Minibinder design against a PsbP C-terminal domain-containing protein

The binder covered a surface formed largely by loops of the target, where exposed proline, valine, leucine and methionine side chains lay among charged residues. The target was a PsbP C-terminal domain-containing protein from core chlorophytes (the sequence may represent a single domain), and the binder was an 88-residue minibinder. All structures and outcomes here came from computation, and none was measured.

Target sequence: MLSAAAVLLATATQQQGVRAQEEPPVIDAAATPQLQPPPPPPPPPAPAGVPMKSLSDDILAYTFEYPTATASGKQLPMVLSRRPERYSSAAPLTADARQRIVCELADLMDSVTVSLTVGPPSAFLAKSSPDQWNARQVAEQVLIDRSTGRMTTGQRVSLNSVEEASVQRGEDGTLYFFFEHVAQGSPTMRTIARETYRHALAVTAVRPGENGTPFLYTLNMSCPQDLWEDAQGGFARGVASFKLLQPGPNYVAPDKQPWRFF

Starting binder sequence: MKKTKEEIKEILEKAKEEFKKDFDPEELAKFLAENFPGPEYAAFMNFLLDPENLEYYRNFVEAGREAGYSDEEIVDKFLEAIEDVLLQ

Structure prediction before any mutation:
């Protein structure tokens, strides 16, 4: 059976560099594939030797892994930050959507960021059930809400492009929307274009809040474009590892008593 | 009174020379607060001096050292980000 993880694993291997340049990686994002990504070969094993660390949160009930080095062995000094969301960066890009950064890790030295955001669907997505959502449309709507999100540079994103998108359903019925995107921020006098031209893998999981509204949990892993070939394997493992956990005793639904900042 | 771009760059160059060895984020924040007095900079200097933010900066320094970066490289990256805020 083909899965979104299998497609992302293929894109995370050496074929990523070739495919990421020009081709939309998978057309199945435009619709449920007509052959449903026809029973695929099993995904290749994730590359060995990329060290990862785990992060779990029992309040919003999720877990993921993130890389601490690249495929070439470059160490990524990733540090968990307290959600440093400034007032201006919290402004929604659409009138209907509010996304909160609930977890953020940064390697300031290499401009690598890993973040998790949680929020309701945009007005566009809210018109239909998540079972009917197109993966590319999910990616585009999520990226609109995230275009003011930045970690280290304060730059506004001036361009986003979804390179590929797909969807899979986990064993517990949770929908996971995988997408790859490229973004261009505005360079400053000190910030070279390298650091503002970014490549990312992301995954959006959907879980209803207390009132039944389908909330979007988006894990995003990004780096400067010129680090992408070396970083993409770890990012692919990271987004593949993302899971919404069964709510435990400490779980607080995202629509209950606002998660106000940081 | 706000400093000119040239004055800001001069202070940051002094900071780089002072802290390129044995970099301590708290001492850098104190240096910057002394050189950027007045209400125009107070909110940012108080942000840099906040104990929770200083702990975060120390963690970045330790992680950078463990990854093999020199103190000069680490402080240069910090000052780059600080300059972006001060000039915008």
């Amino acid at each position: 059976m083909l899965s979104a993880a299998a497609v992302l694993l293929a894109t995370a291997t050496q074929q990523q560099g070739v495919r990421a340049q020009e081709e939309p990686p998978v057309i199945d994002a435009a619709a449920t594939p007509q052959l449903q990504p026809p029973p695929p070969p099993p995904p290749p094993p994730a590359p060995a030797g990329v060290p990862m660390k785990s992060l779990s949160d029992d309040i919003l009930a999720y877990t993921f892994e993130y890389p601490t080095a690249t495929a070439s062995g470059k160490q990524l000094p990733m540090v968990l930050s307290r959600r440093p969301e400034r007032y201006s960066s919290a402004a929604p890009l659409t009138a209907d959507a509010r996304q909160r950064i609930v977890c953020e890790l940064a390697d300031l030295m290499d401009s690598v960021t890993v973040s998790l955001t949680v929020g309701p669907p945009s007005a566009f997505l809210a018109k239909s059930s998540p079972d009917q959502w197109n993966a590319r449309q999910v990616a585009e709507q999520v990226l609109i809400d995230r275009s003011t999100g930045r970690m280290t540079t304060g730059q506004r994103v001036s361009l986003n492009s979804v390179e590929e998108a797909s969807v899979q359903r986990g064993e517990d019925g949770t929908l996971y929307f995988f997408f790859e995107h490229v973004a261009q921020g505005s360079p400053t006098m000190r910030t070279i274009a390298r650091e503002t031209y970014r490549h990312a893998l992301a995954v959006t999981a959907v879980r209803p809040g207390e009132n039944g509204t389908p909330f979007l949990y988006t894990l995003n892993m990004s780096c400067p474009q010129d680090l992408w070939e070396d970083a993409q394997g770890g990012f692919a493992r990271g987004v593949a590892s993302f899971k919404l956990l069964q709510p435990g005793p400490n779980y607080v639904a995202p629509d209950k008593q606002p998660w106000r900042f940081f | 009174m706000k400093k000119t771009k040239e004055e800001i760059k001069e202070i940051l160059e002094k900071a780089k020379e002072e802290f390129k060895k044995d970099f301590d984020p708290e001492e850098l924040a104190k240096f910057l607060a002394e050189n950027f007095p007045g209400p125009e900079y107070a909110a940012f200097m108080n942000f840099l001096l906040d104990p929770e933010n200083l702990e975060y900066y120390r963690n970045f320094v330790e992680a950078g050292r463990e990854a093999g970066y020199s103190d000069e490289e680490i402080v240069d990256k910090f000052l780059e980000a600080i300059e972006d805020v001060l000039l915008q």

In the starting model, binder helix 4 and the loop after it lay over target P77, V79, S81, L108 and M109, with hydrogen bonds to target K74 and D110. Binder helix 5 also met target L108 and M109, and reached target E195. Each mutant was made from the best design so far and compared with it. All substitutions were in the binder.

Mutant 1. K77F and F78I changed neighbouring positions in helix 5. Binder K77 had rested against target L108 and M109 and formed a salt bridge with target E195, while binder F78 had no consistent contact. The mutant scored far below the starting design and was dropped. The model could not place it reliably on the target. Lysine offers both a hydrocarbon stem and a charged tip, which phenylalanine may have been unable to replace, but F78I could also have contributed.

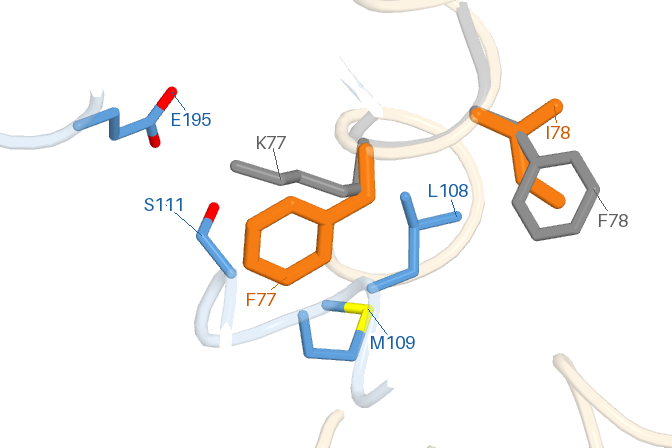
K77F and F78I near target L108, M109, S111 and E195, with old side chains in gray, new ones in orange and target residues in blue. In every panel, a dashed line is a polar contact in that particular model; the description keeps to bonds found in a majority of the models.

Mutant 2. E73I, L79V and E83V put branched hydrophobic residues along helix 5. Binder E73 had grazed target M109, binder E83 had grazed target R190, and binder L79 had no regular partner. The combination was expected to hurt binding and was not kept. The binder shifted, its I73 still only brushed M109, and neither valine engaged the target. Two surface charges had been given up without new packing, although the contacts did not single out a cause.

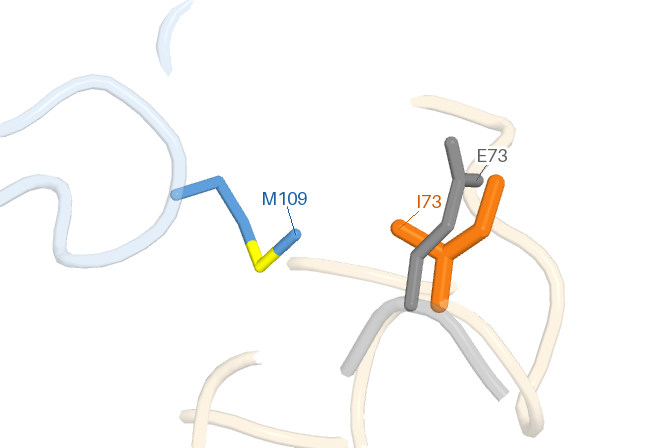
E73I beside target M109.

Mutant 3. E83Q removed the charge from a helix 5 residue that had only skimmed target R190. It was predicted to be tolerated, with no clear gain, and the starting design remained the reference. The binder moved somewhat, and glutamine kept the same marginal contact. The negative charge there was therefore probably contributing little.

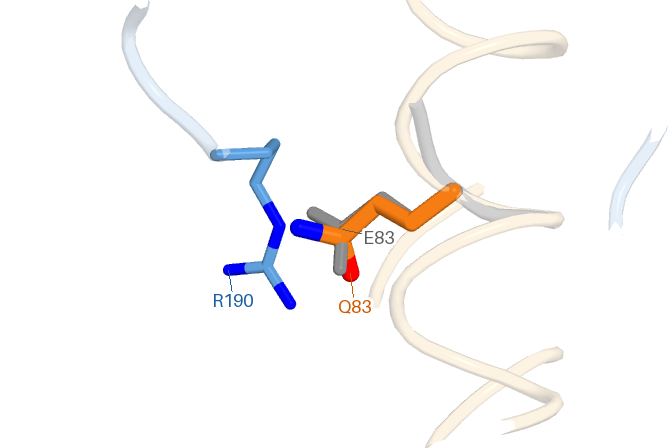
E83Q beside target R190, with the earlier binder superimposed on the new pose.

Mutant 4. A63L enlarged a helix 4 residue that had sat against target P77. By the model, this mutant was far less likely to bind, and it was discarded. No dependable binding position emerged. Since this was the only substitution, the loss belonged to position 63. Alanine lets a helix approach a surface closely, and there was probably no room for leucine against the proline.

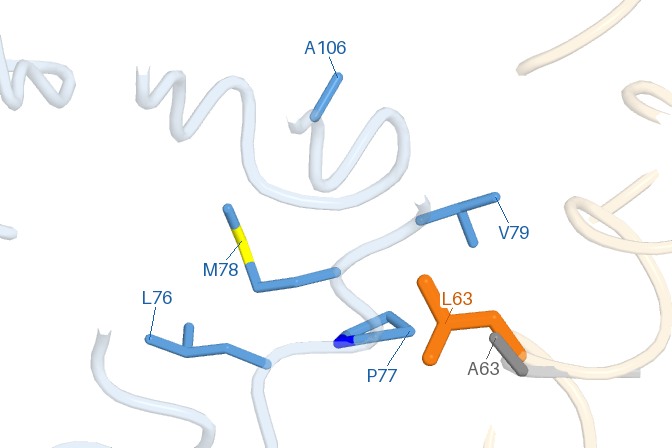
A63L superimposed on the earlier pose, among target L76, P77, M78, V79 and A106.

Mutant 5. Y56W, A63I and K77Y altered both contacting helices. Binder Y56 had lain against target V79 and S81, binder A63 against target P77, and binder K77 against target L108 and M109 while pairing with target E195. The set was predicted to be severely damaging and was rejected. The binder's placement became uncertain. Crowding by A63I would fit mutant 4, and K77Y again removed the lysine, but neither their effects nor that of the tryptophan could be separated.

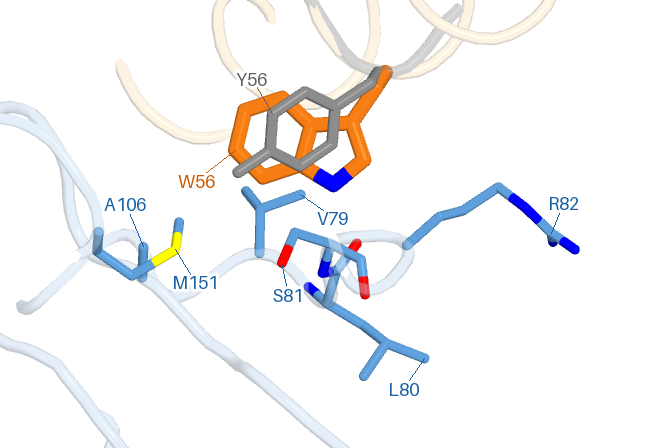
Y56W superimposed on the earlier pose, near target V79, L80, S81 and A106.

Mutant 6. E73R and E80G replaced two glutamates in helix 5. Binder E73 had lightly touched target M109, and binder E80 had been close to the like charge of target E195. The mutant scored about level with the starting design, which was retained. Binder R73 grazed M109 and binder G80 grazed target R190. Elsewhere, binder L87 gained contact with target M189, while binder K77 lost its salt bridge to E195. Relief of repulsion may have offset that loss, and the bridge itself appeared dispensable in this setting.

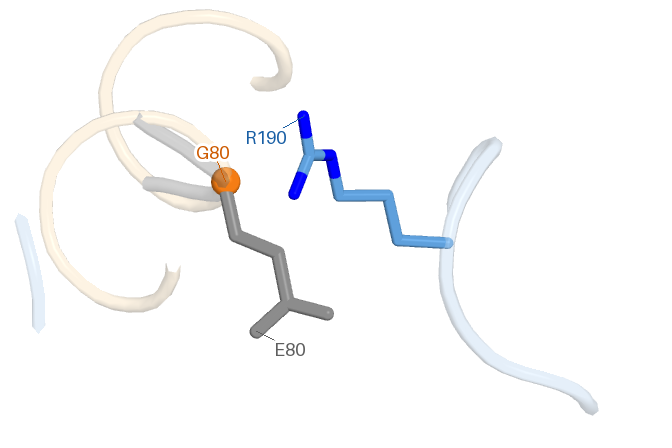
E80G near target R190, with the earlier binder superimposed on the new pose.

Mutant 7. Y56K in helix 4 was combined with L79P and E83V in helix 5. Binder Y56 had covered target V79 and S81, binder L79 had no stable contact, and binder E83 had just reached target R190. These substitutions were expected to hurt binding badly and were not adopted. The model found no convincing arrangement of the complex. Lysine removed an aromatic packing surface, and proline tends to disrupt a helix, so either could have been responsible.

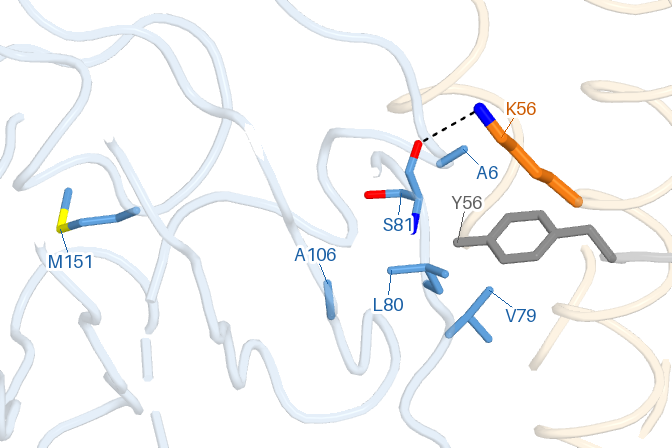
Y56K with target V79, L80, S81, A106 and M151.

Mutant 8. F60L reduced the size of a helix 4 residue that had been in contact with target V79 and L108. It was predicted to be advantageous, and this mutant became the best design so far. Leucine kept both partners, while the binder shifted and its Y69 lost contact with target P77. The gain came from this one substitution, perhaps because a smaller aliphatic side chain let the helix settle more comfortably on the hydrophobic patch.

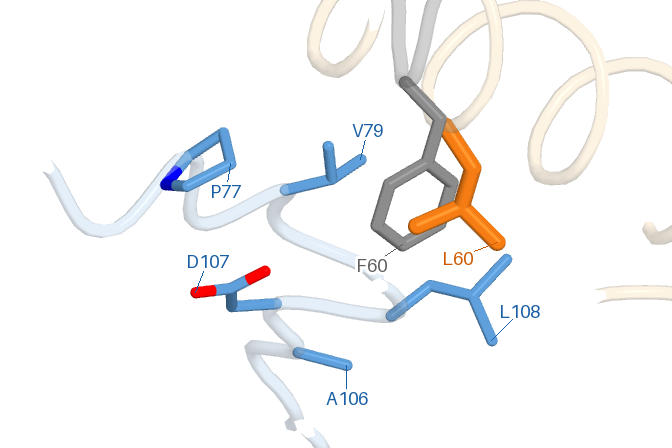
F60L among target P77, V79, A106, D107 and L108.

Mutant 9. K77L, A81V and D84K ran along one face of helix 5. In the F60L design, binder K77 had leaned on target L108 and M109, binder A81 had no persistent contact, and binder D84 had brushed target Q155, T188 and T191. The mutant scored far below that design and was set aside. It had no well-defined position on the target. All three replacements of K77 had now accompanied large predicted losses, though never alone. With no salt bridge to lose in this parent, the lysine's length or polar tip may have mattered, or valine may have crowded position 81.

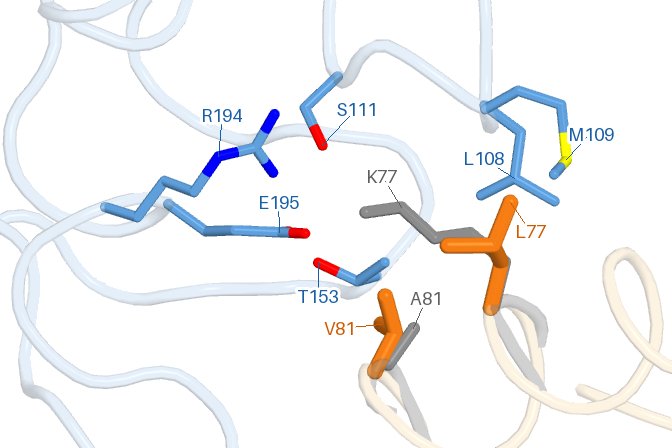
K77L and A81V superimposed on the earlier pose, near target L108, M109, T153, R194 and E195.

Mutant 10. Y57E and N59E added two acidic residues to helix 4. Binder Y57 had not engaged the target consistently, and binder N59 had made glancing contact with target V79. By the model, the mutant was about as likely to bind as the F60L design, so neither substitution was carried forward. Binder E59 lay against target R82 and formed a salt bridge with it, while binder E57 found no partner. As the binder shifted, its D84 met target R190 and its E52 lost a salt bridge to target R86. One ion pair had apparently been traded for another.

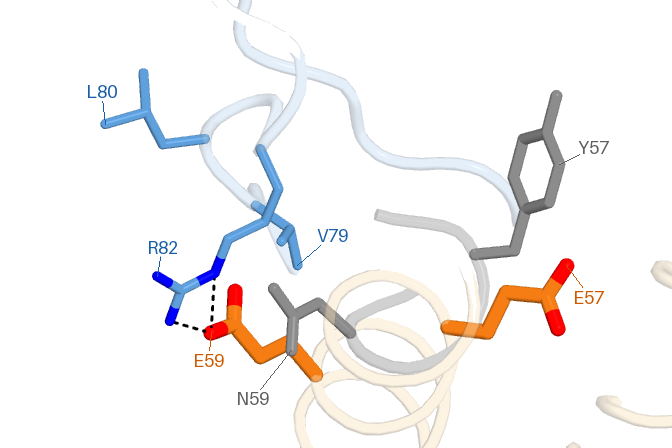
N59E and Y57E with target V79, L80 and R82.

Mutant 11. K5E, E40K and D84K reversed charges in helix 1, a loop and helix 5, respectively. Binder K5 had skimmed target M189, binder E40 had no regular contact, and binder D84 had grazed target Q155, T188 and T191. The predicted effect was neutral, leaving the F60L design in place. In a shifted pose, binder E5 rested on M189 and binder K84 on T188, while binder K40 remained unengaged. The tolerance of D84K here pointed toward K77L or A81V as the cause of the loss in mutant 9.

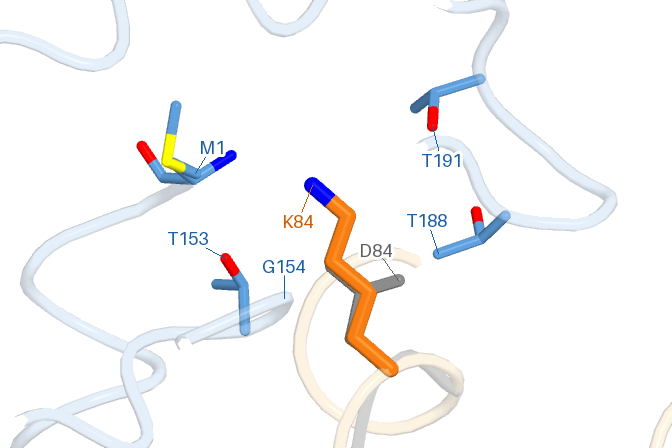
D84K near target T153, G154, T188 and T191, with the earlier binder superimposed on the new pose.

Mutant 12. I74R and D84N both fell in helix 5. Binder I74 had been seated against target M109, and binder D84 had lightly touched target Q155, T188 and T191. The pair was predicted to be highly damaging and was abandoned. The model could not settle on a bound arrangement. Since position 84 had accepted lysine, the likelier cause was I74R, which put a charge in place of a hydrophobic partner for the methionine. Neither substitution was tested alone.

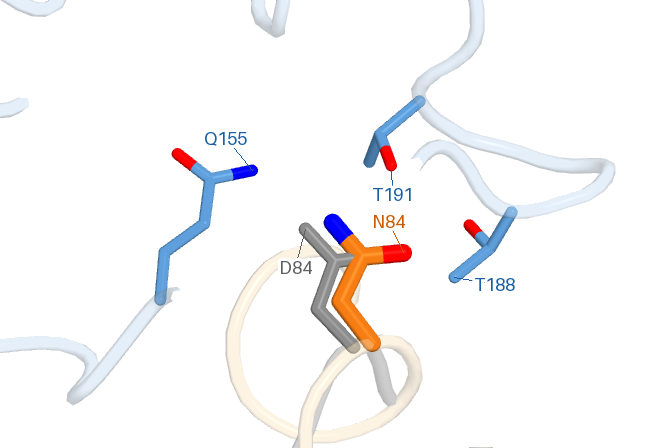
D84N superimposed on the earlier pose, near target Q155, T188 and T191.

Mutant 13. A43P in helix 3 and G64A in helix 4 changed two residues that had no consistent contact with the target. Together they were expected to help, and both joined F60L in the best design so far. Binder A64 now touched target M109, while binder P43 made no steady contact. The added methyl group may have filled a small gap, and alanine also favours a helix more than glycine does. An indirect contribution from the proline could not be excluded.

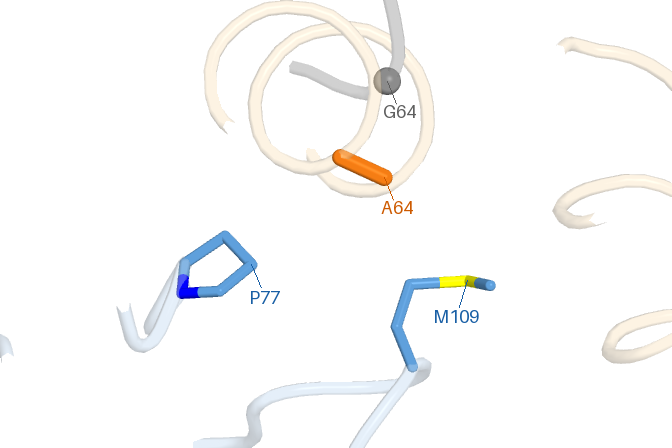
G64A with target P77 and M109.

Mutant 14. K16R, F47W and Y57E were placed in helices 1, 3 and 4, respectively. None of the old residues had a lasting contact with the target. The mutant scored above the best design so far and replaced it, with all three substitutions kept. The binder adopted a different pose, in which its W47 lay against target M189 and its E57 formed a salt bridge with target R190. Binder R16 remained unengaged. A broad aromatic ring suits methionine, and the two new contacts may have anchored this target loop together. Y57E had found no partner in mutant 10, so any benefit from it probably depended on the pose.

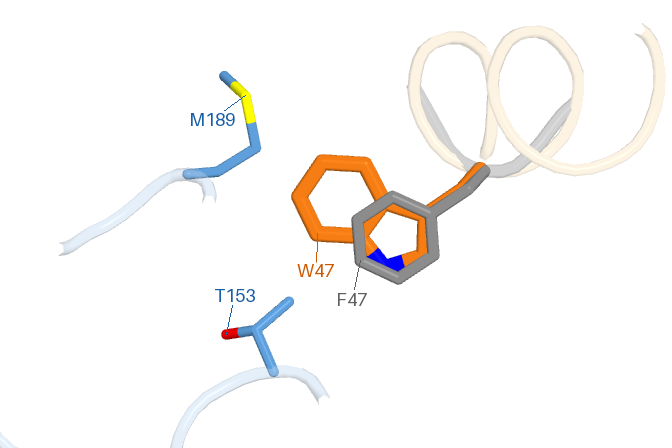
F47W beside target T153 and M189, with the earlier binder superimposed on the new pose.

Mutant 15. E34K reversed a charge in helix 2, at a position with no regular target contact. It was predicted to make little difference and was not retained. The lysine likewise stayed clear of the target, which probably explained the indifference to its charge.

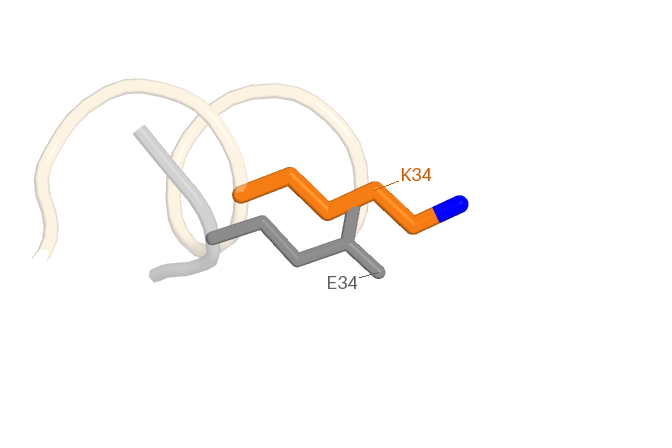
E34K, with no target residue close enough to be drawn.

Mutant 16. N59E in helix 4 was paired with F78D in helix 5. Binder N59 had grazed target V79, and binder F78 by now rested against target L108 and M189. The mutant scored about the same as the best design so far, which was kept. Binder E59 contacted V79 and again formed a salt bridge with target R82, whereas binder D78 only brushed the phenylalanine's partners. Binder W47, L48 and L60 gained contacts with target T152, M189 and R190, respectively, and binder Y69 lost its hydrogen bond to target K74. The gains may have balanced the lost aromatic packing and hydrogen bond.

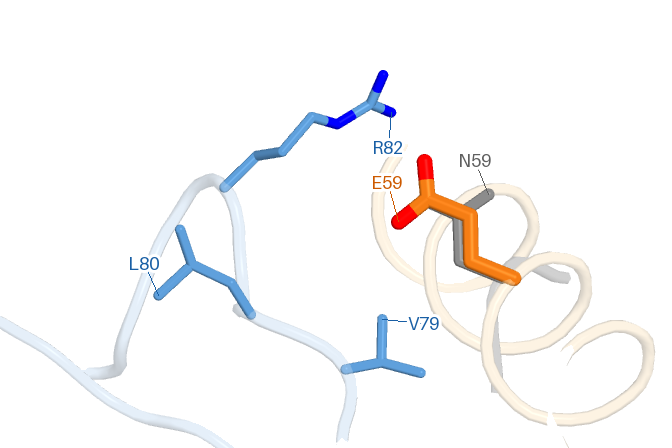
N59E with target V79, L80 and R82.

The best design overall was mutant 14, which carried K16R, A43P, F47W, Y57E, F60L and G64A. It scored far above the starting design, and its interface was modelled with confidence.

Final binder sequence: MKKTKEEIKEILEKAREEFKKDFDPEELAKFLAENFPGPEYAPFMNWLLDPENLEYERNLVEAAREAGYSDEEIVDKFLEAIEDVLLQ

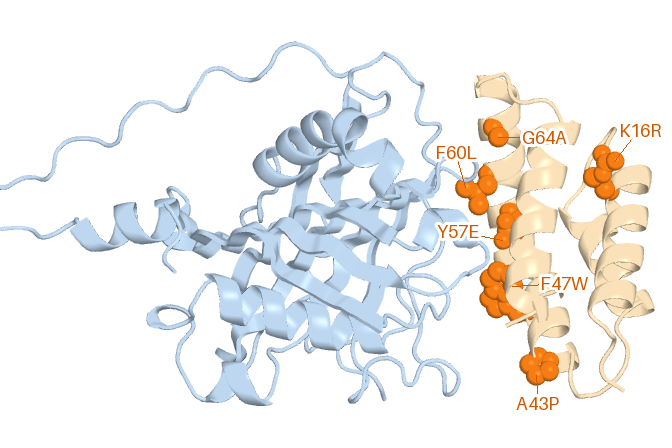
The whole final complex, with the target in pale blue, the binder in pale orange and the side chains that differ from the start as orange spheres.

The predictions favoured a close hydrophobic fit over target P77, V79, A106, L108 and M109. On binder helix 4, this meant leucine over phenylalanine at 60 and small residues at 63 and 64. It also meant retaining Y56, which in the final model hydrogen-bonded to the backbone of target V79 and A106. Binder A67 covered target P77, and binder Y69 and I74 covered target M109. Binder K77 laid its stem on target M109 and I192, hydrogen-bonded to the backbone of target L108 and M109, and paired with target E195. A second hydrophobic centre was target M189, surrounded by binder F44, W47, F78, A81 and I82, although aspartate at 78 was tolerated alongside N59E.

Around these patches, the favoured design matched acidic residues to the target's arginines: binder E52 to target R83 and R86, E55 to R82, E57 to R190, and E80 to R194. A further salt bridge from position 59 brought no net predicted gain in either combination tried. The clearest thing to avoid was added bulk at binder position 63. On the less direct evidence of combined substitutions, the predictions also argued against replacing Y56 or K77, putting a charge at 74, or inserting proline into helix 5.